The target is pyrimidine/purine nucleoside phosphorylase.

Target sequence: MSEFSGVTVVREANIYFNGAVASHTVLFPDGSKKTLGIMQPGEYTFSTGAAELMEILSGELDLQLAGETGWRRIGGGQSFEVPANSSFTMKVQTVSDYCCSFLS

Starting nanobody binder, numbered sequentially along the chain: QLQLVESGGGLVQAGGSLRLSCTASGSLFSMGWFRQGPGKEREFVAVINLKDGSTYYVDSVKGRFTISRDNAKNTLYLQMNSLKSEDTAVYYCAAKRSDDPVAEPYWGKGTRVTVSS

Modelled complex:
């Protein structure tokens, strides 16, 4: 199991899609942040301004980035980047947890 | 309660211009425009970060479209110049309350833009 040490956790959860996607923000001493969250099965389309790294800690989903015609299967232990100025869709097949990092 | 109301769509000749508007209230992190052409998936057009004013555009509209916001009126604009037939689509205003990439976007009902040759 992985862990974060010496961090601040924002107590209020981020609640999306009526609770189907939820996360907590984690603030690091160097000023960076990540979110740790849970996604229920479902299809979700998201937009981006900045690039992000999505790490899937457990679960299974299909991913399509804007401009792609096919779907990629992503499982626990895998990650993908979400490009800046774009969108992506996830078809979450099983309850999945993730860590999202903001790329600069 | 976040409500997004678009306006400004219509029929225009190729080479012409239109300005789309979207009113929204509440505390927002970013606003943007997406579009969906006939038989196509919804695609990103432009976004403005409301905290620092930075903007981003899809390459196909860069130099022709300008996104801006009037903070006093809580209104987002998309100035569309040098319109092409490929710009024909329903344009959707979108907003997010946070920078979280999985944050649920809020969508307007859309406004139709038709570019005739």
């Amino acid at each position: 199991m992985s862990e974060f040490s010496g961090v601040t956790v924002v107590r209020e959860a981020n609640i999306y899609f009526n609770g189907a996607v939820a996360s907590h923000t984690v603030l690091f001493p160097d000023g960076s942040k990540k979110t740790l969250g849970i996604m229920q099965p479902g299809e979700y389309t998201f937009s981006t301004g900045a690039a992000e790294l999505m790490e899937i800690l457990s679960g299974e989903l299909d991913l399509q980035l804007a401009g792609e015609t096919g779907w990629r299967r992503i499982g626990g232990g895998q990650s993908f980047e979400v490009p800046a100025n774009s969108s992506f869709t996830m078809k979450v097949q099983t309850v999945s947890d993730y860590c999202c990092s903001f790329l600069s | 309660q976040l409500q997004l109301v678009e306006s400004g769509g219509g029929l225009v000749q190729a080479g012409g211009s239109l300005r789309l508007s979207c009113t929204a209230s509440g505390s927002l992190f970013s606003m943007g425009w997406f579009r969906q052409g006939p038989g196509k998936e919804r695609e990103f057009v432009a976004v403005i970060n409301l905290k620092d004013g930075s903007t981003y555009y899809v390459d196909s509209v860069k130099g022709r479209f300008t996104i801006s916001r009037d903070n006093a009126k809580n209104t987002l604009y998309l100035q569309m110049n040098s319109l092409k037939s490929e710009d024909t689509a329903v344009y959707y205003c979108a907003a997010k309350r946070s920078d979280d990439p999985v944050a649920e976007p809020y969508w307007g009902k859309g406004t139709r833009v038709t570019v005739s040759s």

All structures and binding outcomes here are computational predictions, not measurements.

## Candidate 1

The binder receives Y56N, P101A and A103G. In the starting design, our first reference, Y56 rests against target N85, P101 against target E52, C100 and F102, and A103 against target Y16.

The candidate is predicted to bind better and becomes the reference. N56 adds a hydrogen bond to the backbone of target N85. A101 touches target E52 and F88 and hydrogen-bonds to E52 through its backbone, plausibly because alanine has the amide hydrogen that proline lacks. G103 only grazes target Y16 and F46, binder V102 loses contact with Y16, and binder D100 lies near the like-charged E52. The new bonds may outweigh these costs, but no single mutation can be credited.

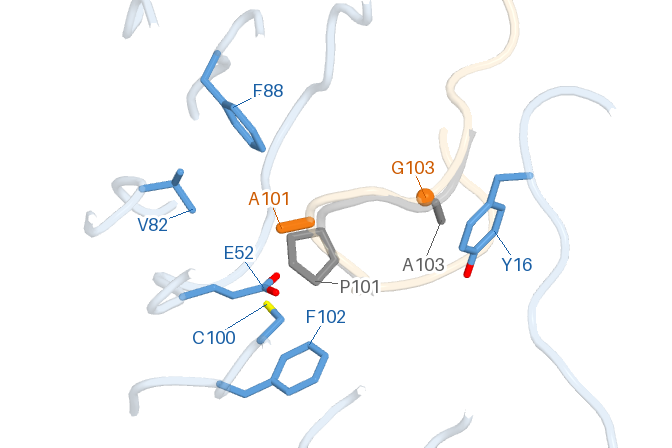
P101A and A103G near target Y16, E52 and F88, with old side chains gray, new ones orange and target residues blue. Each close-up shows one of several predicted models, with close polar atoms joined by dashes; a bond that most other predictions lack is treated as absent in the text.

## Candidate 2

V102F enlarges a binder valine that sits among target V21, F46, M54 and Y98.

Computed binding goes down sharply, and no reliable bound arrangement emerges. The pocket is hydrophobic, but a rigid aromatic ring is probably the wrong shape for it.

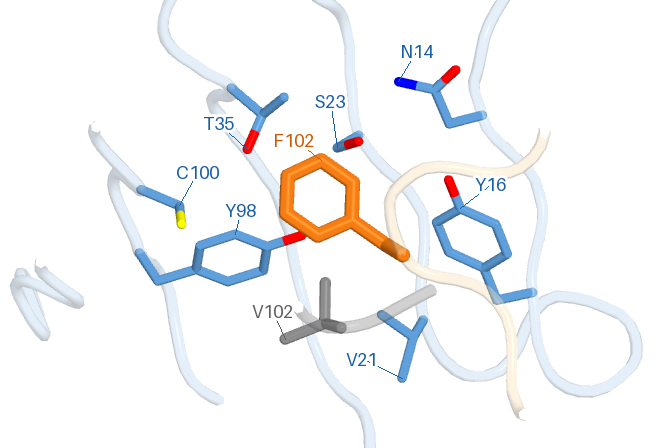
V102F overlaid on the reference pose, with target Y16, V21 and Y98.

## Candidate 3

D99H replaces a binder aspartate that forms a salt bridge with target K33 and touches target F102. A101P restores proline where the binder backbone bonds to target E52.

The pair comes out far behind in the prediction. There is no dependable structure to inspect, but histidine removes the negative charge and proline the backbone hydrogen, so either could cost a polar anchor.

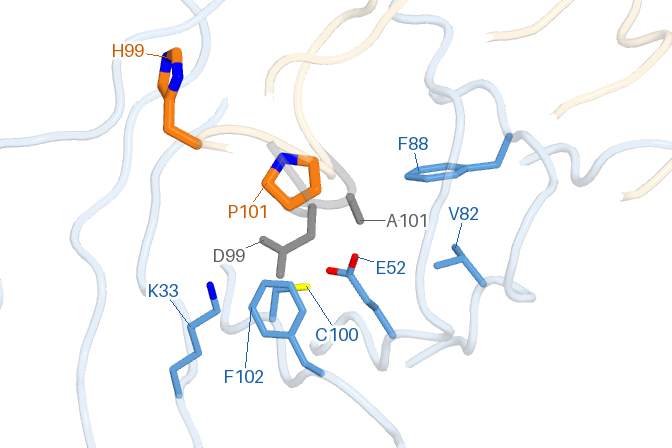
A101P and D99H overlaid on the reference pose, with target K33, E52 and F102.

## Candidate 4

S98R lengthens a binder residue that only brushes target Y16, while A101S adds a hydroxyl beside target E52 and F88.

These mutations are expected to reduce affinity greatly, and the binder's placement becomes uncertain. Arginine may crowd the loop, or serine may suit the neighboring phenylalanine less well than alanine does.

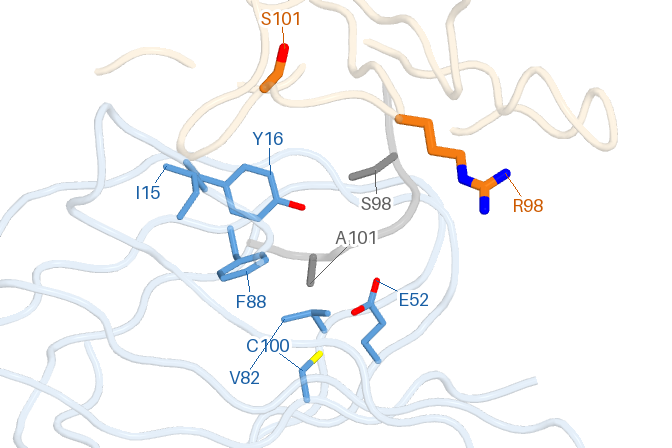
A101S and S98R placed on the reference pose, near target Y16, E52 and F88.

## Candidate 5

S98W alone puts a large aromatic group on the binder where serine makes glancing contact with target Y16.

The candidate is predicted to bind far more weakly, with no well-defined complex. A residue with little target contact is not necessarily free to change: this serine may support the loop's shape or occupy a space too small for tryptophan.

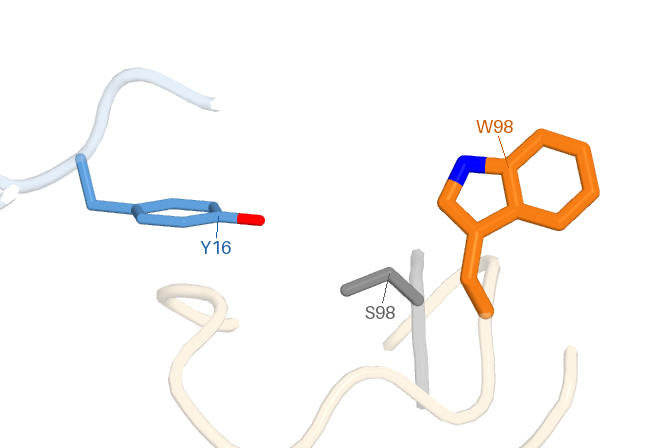
S98W beside target Y16.

## Candidate 6

D99S removes the binder charge paired with target K33. G103I adds a branched side chain where glycine scarcely reaches target Y16 and F46.

Computed binding falls steeply, and the new contacts cannot be assigned with confidence. Loss of the salt bridge and crowding by isoleucine are both plausible causes.

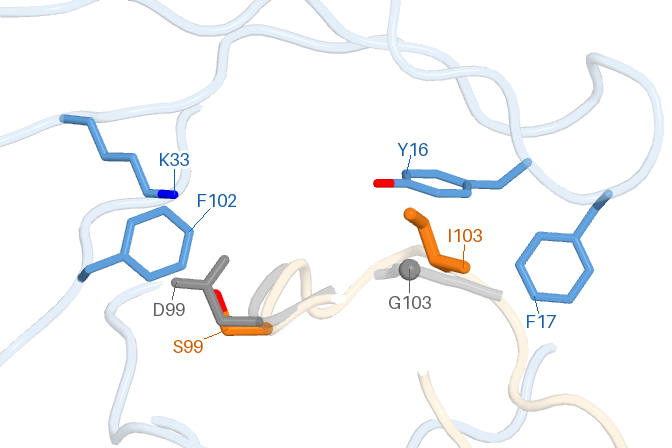
D99S and G103I overlaid on the reference pose, with target Y16, F17, K33 and F102.

## Candidate 7

G103K changes only that binder glycine, at the edge of target Y16 and F46.

This candidate is predicted to bind much worse and has no trustworthy pose. A long, charged side chain probably fits poorly so close to the aromatic surface, consistent with limited room at this position.

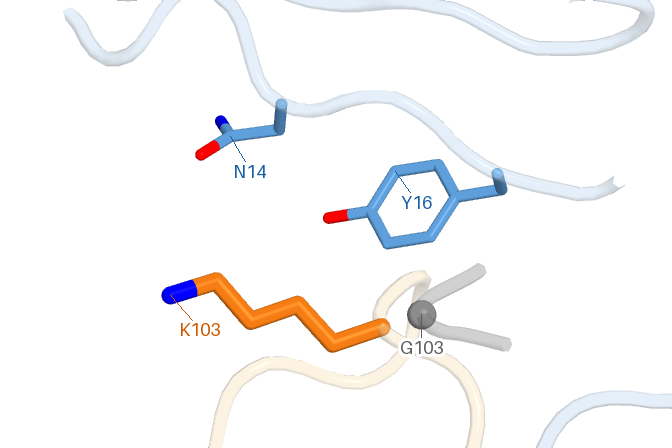
G103K near target N14 and Y16.

## Candidate 8

D100N neutralizes a binder aspartate that lies against target Y16 and hydrogen-bonds to it, but also sits near the negative charge of target E52.

The mutation is expected to reduce affinity substantially, leaving the bound geometry unresolved. Any relief of charge repulsion appears insufficient. The carboxylate may be a better hydrogen-bond acceptor for the tyrosine than the amide is, or it may help organize the loop.

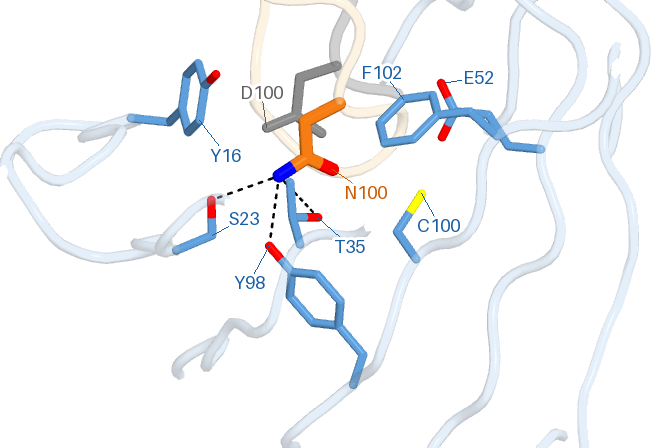
D100N with target Y16, S23, T35 and E52.

## Candidate 9

G103A returns alanine to the binder position skimming target Y16 and F46. P105M replaces a binder proline resting on target F17.

The candidate comes out far ahead in the prediction and becomes the reference. A103 lies against target Y16, and binder V102 regains its own contact with that ring. M105 meets target F46 and S47 instead of F17. A methyl group may fill the small gap by the tyrosine while flexible methionine settles along the target strand, though their contributions cannot be separated.

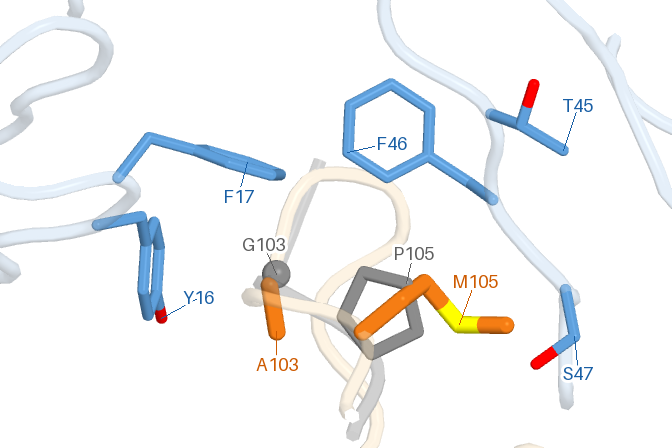
P105M and G103A with target Y16, F17, F46 and S47.

## Candidate 10

D99Y, A101M and E104Q alter the same binder loop. In the new reference, D99 touches target F102, A101 contacts target E52 and F88, and E104 lies against target Y16 and F17, bonding to the latter's backbone.

Computed binding goes down by a wide margin. Y99 still touches target F102, Q104 keeps the backbone bond but no longer packs against F17, and M101 extends to target T48, M54, V82 and C100. Meanwhile, binder V102 loses target M54 and binder F44 loses target S86. Methionine may compete with its neighbor for space, so broader contact at one position need not improve the whole interface.

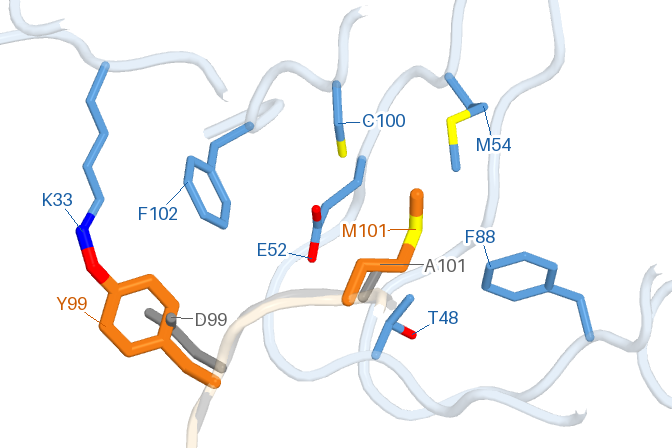
A101M and D99Y among target K33, E52, M54, F88 and F102.

## Candidate 11

D99E lengthens the binder acid beside target F102. V102K introduces a charge where valine contacts target Y16, V21, F46 and M54.

The candidate is predicted to bind much more weakly. E99 forms a salt bridge with target K33, and K102 forms one with target E52, but binder A101 loses its backbone bond to E52. The ion pairs probably fail to repay the cost of stripping water from lysine in a largely hydrophobic pocket, although neither mutation is tested alone.

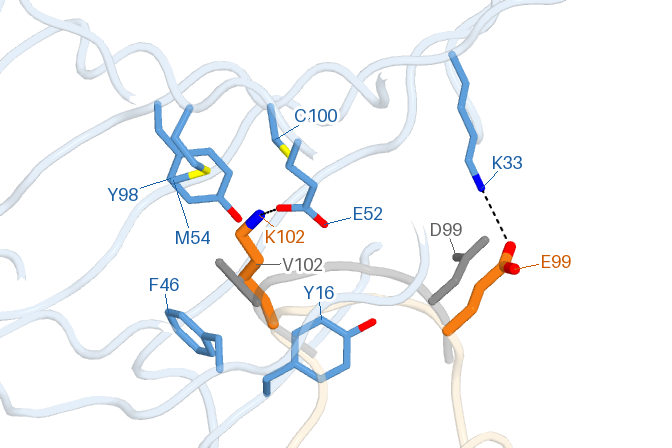
V102K and D99E with target K33, F46, E52 and M54.

## Candidate 12

The binder takes N56T, A101Y and M105L. N56 bonds to the backbone of target N85, A101 sits by target E52 and F88, and M105 lies along target F46 and S47.

The combination falls far behind in the prediction, with no convincing docked arrangement. Tyrosine may be too large for the alanine site, though the branched replacements could also disturb their own contacts.

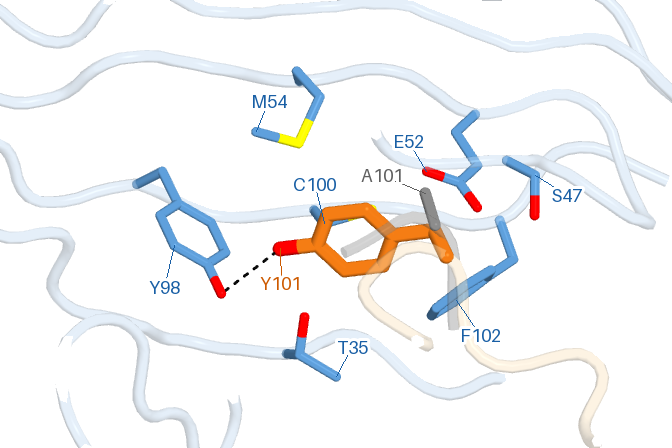
A101Y near target E52, M54, C100 and F102.

## Candidate 13

A101I and A103W enlarge binder alanines, the first touching target E52 and F88, the second target Y16. M105V shortens the side chain against target F46 and S47.

A large reduction in affinity is expected, and the contacts are uncertain. The loop may be overfilled at the alanine sites while losing reach at position 105.

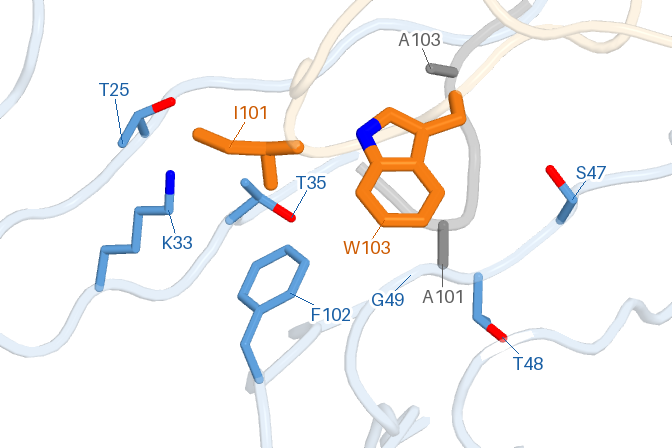
A103W and A101I with target K33, T35, S47 and F102.

## Candidate 14

V102M places a longer, unbranched side chain where the binder valine meets target Y16, V21, F46 and M54.

The candidate is predicted to bind more tightly and becomes the reference. M102 gives up Y16 but retains the other partners and reaches target M39, F88, M90 and Y98. Binder A101 loses its backbone bond to target E52 and its contact with F88. Better filling of the pocket apparently compensates: methionine can bend where phenylalanine cannot, and it carries no charge to bury.

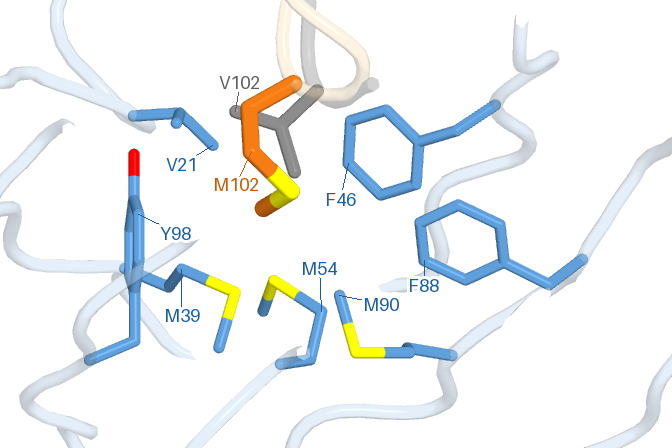
V102M among target V21, M39, F46, M54, F88, M90 and Y98.

## Candidate 15

D100I, A101V and E104V make the binder loop more hydrophobic. D100 hydrogen-bonds to target Y16, A101 touches target E52, and E104 bonds to the backbone of target F17.

Computed binding drops heavily, and no reliable complex is obtained. Both acidic side chains give way to groups that cannot hydrogen-bond, and branching close to the backbone may also strain the loop.

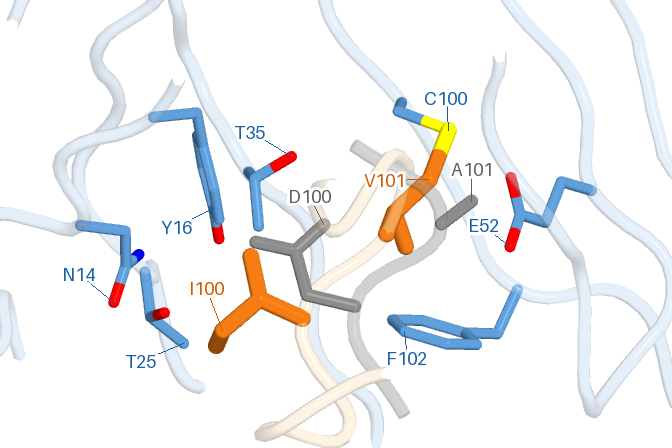
A101V and D100I near target Y16, E52, C100 and F102.

## Candidate 16

F29L changes a residue in the binder's first antigen-binding loop, where phenylalanine rests on target G49.

The candidate is predicted to bind worse. L29 makes no persistent contact with the target. Glycine leaves its backbone exposed, and a flat ring probably covers that surface in a way the shorter leucine cannot.

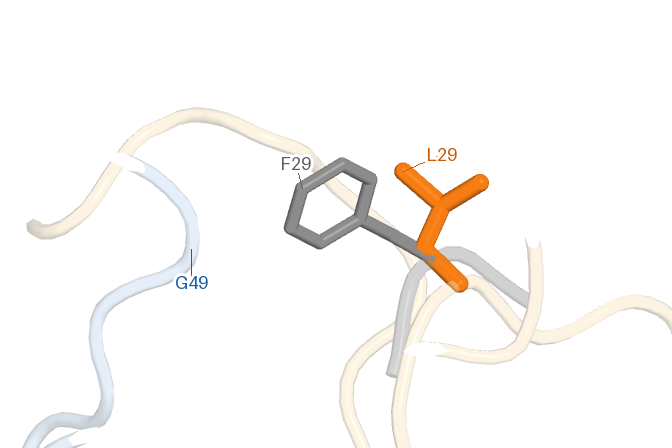
F29L beside target G49.

## Candidate 17

F29M, M102D and E104D are combined. Binder F29 covers target G49, M102 occupies the pocket around target F46 and M54, and E104 bonds to the backbone of target F17.

This set is expected to reduce affinity severely, and its pose is unreliable. Burying aspartate among nonpolar residues is a likely penalty, although losing the ring at 29 or shortening the acid at 104 may contribute.

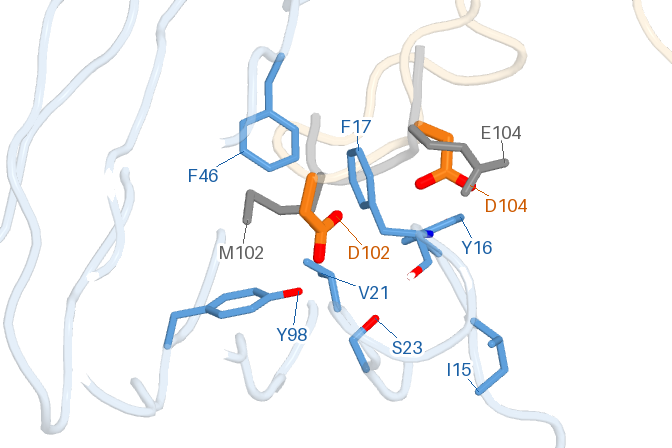
M102D and E104D overlaid on the reference pose, with target F17, V21, F46 and Y98.

## Candidate 18

N56F, D100R and A101F enlarge binder residues that respectively bond to target N85, bond to target Y16 and touch target E52.

The candidate comes out well behind in the prediction, a large drop with no dependable structure to explain it. The mutations may disrupt the existing hydrogen bonds and overcrowd the loop, outweighing any attraction between arginine and target E52.

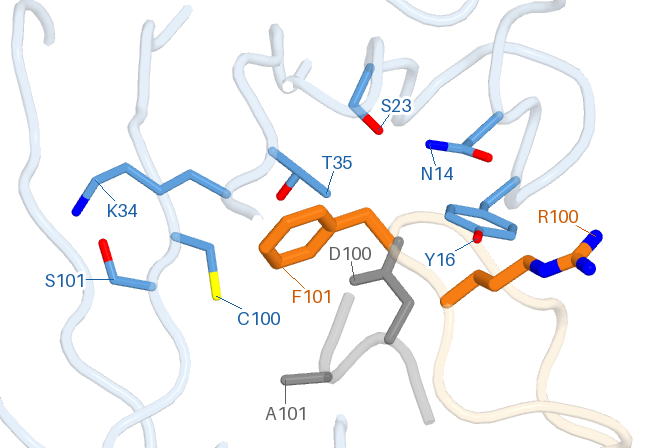
A101F and D100R placed on the reference pose, near target N14, Y16, S23 and T35.

## What the predictions favor

Candidate 14 is the best design overall and is predicted to bind far better than the start. It carries Y56N, P101A, V102M and P105M, with position 103 back at its original alanine.

Final sequence: QLQLVESGGGLVQAGGSLRLSCTASGSLFSMGWFRQGPGKEREFVAVINLKDGSTNYVDSVKGRFTISRDNAKNTLYLQMNSLKSEDTAVYYCAAKRSDDAMAEMYWGKGTRVTVSS

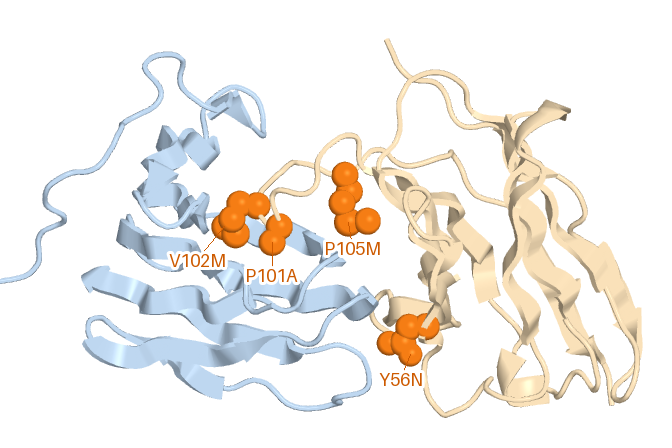
The whole final complex, with the target pale blue, the binder pale orange and side chains that differ from the start as orange spheres.

The final interface is confidently modeled and centers on binder residues 99 to 105. At 102, the predictions favor a flexible, nonpolar side chain, with methionine filling the pocket lined by target V21, M39, F46, M54, F88, M90 and Y98. On either side they favor small residues, A101 against target E52 and A103 against target Y16.

Acidic binder residues surround this core: D99 pairs with target K33, D100 bonds to target Y16, and E104 bonds to the backbone of target F17. The evidence is clearest for D100, the only one changed alone. Farther out, binder F29 offers a ring to target G49, M105 lies along target T45 to S47, and N56 bonds to target N85, although the last two enter only alongside other mutations. Binder K96, F34 and F44 also contact the target but remain untested.

The predictions argue against charge or a rigid ring at binder position 102, bulky side chains at 98, 101 and 103, and loss of the carboxylate at 100. They favor a compact loop that keeps its polar anchors and extends a pliable hydrophobic side chain into the pocket.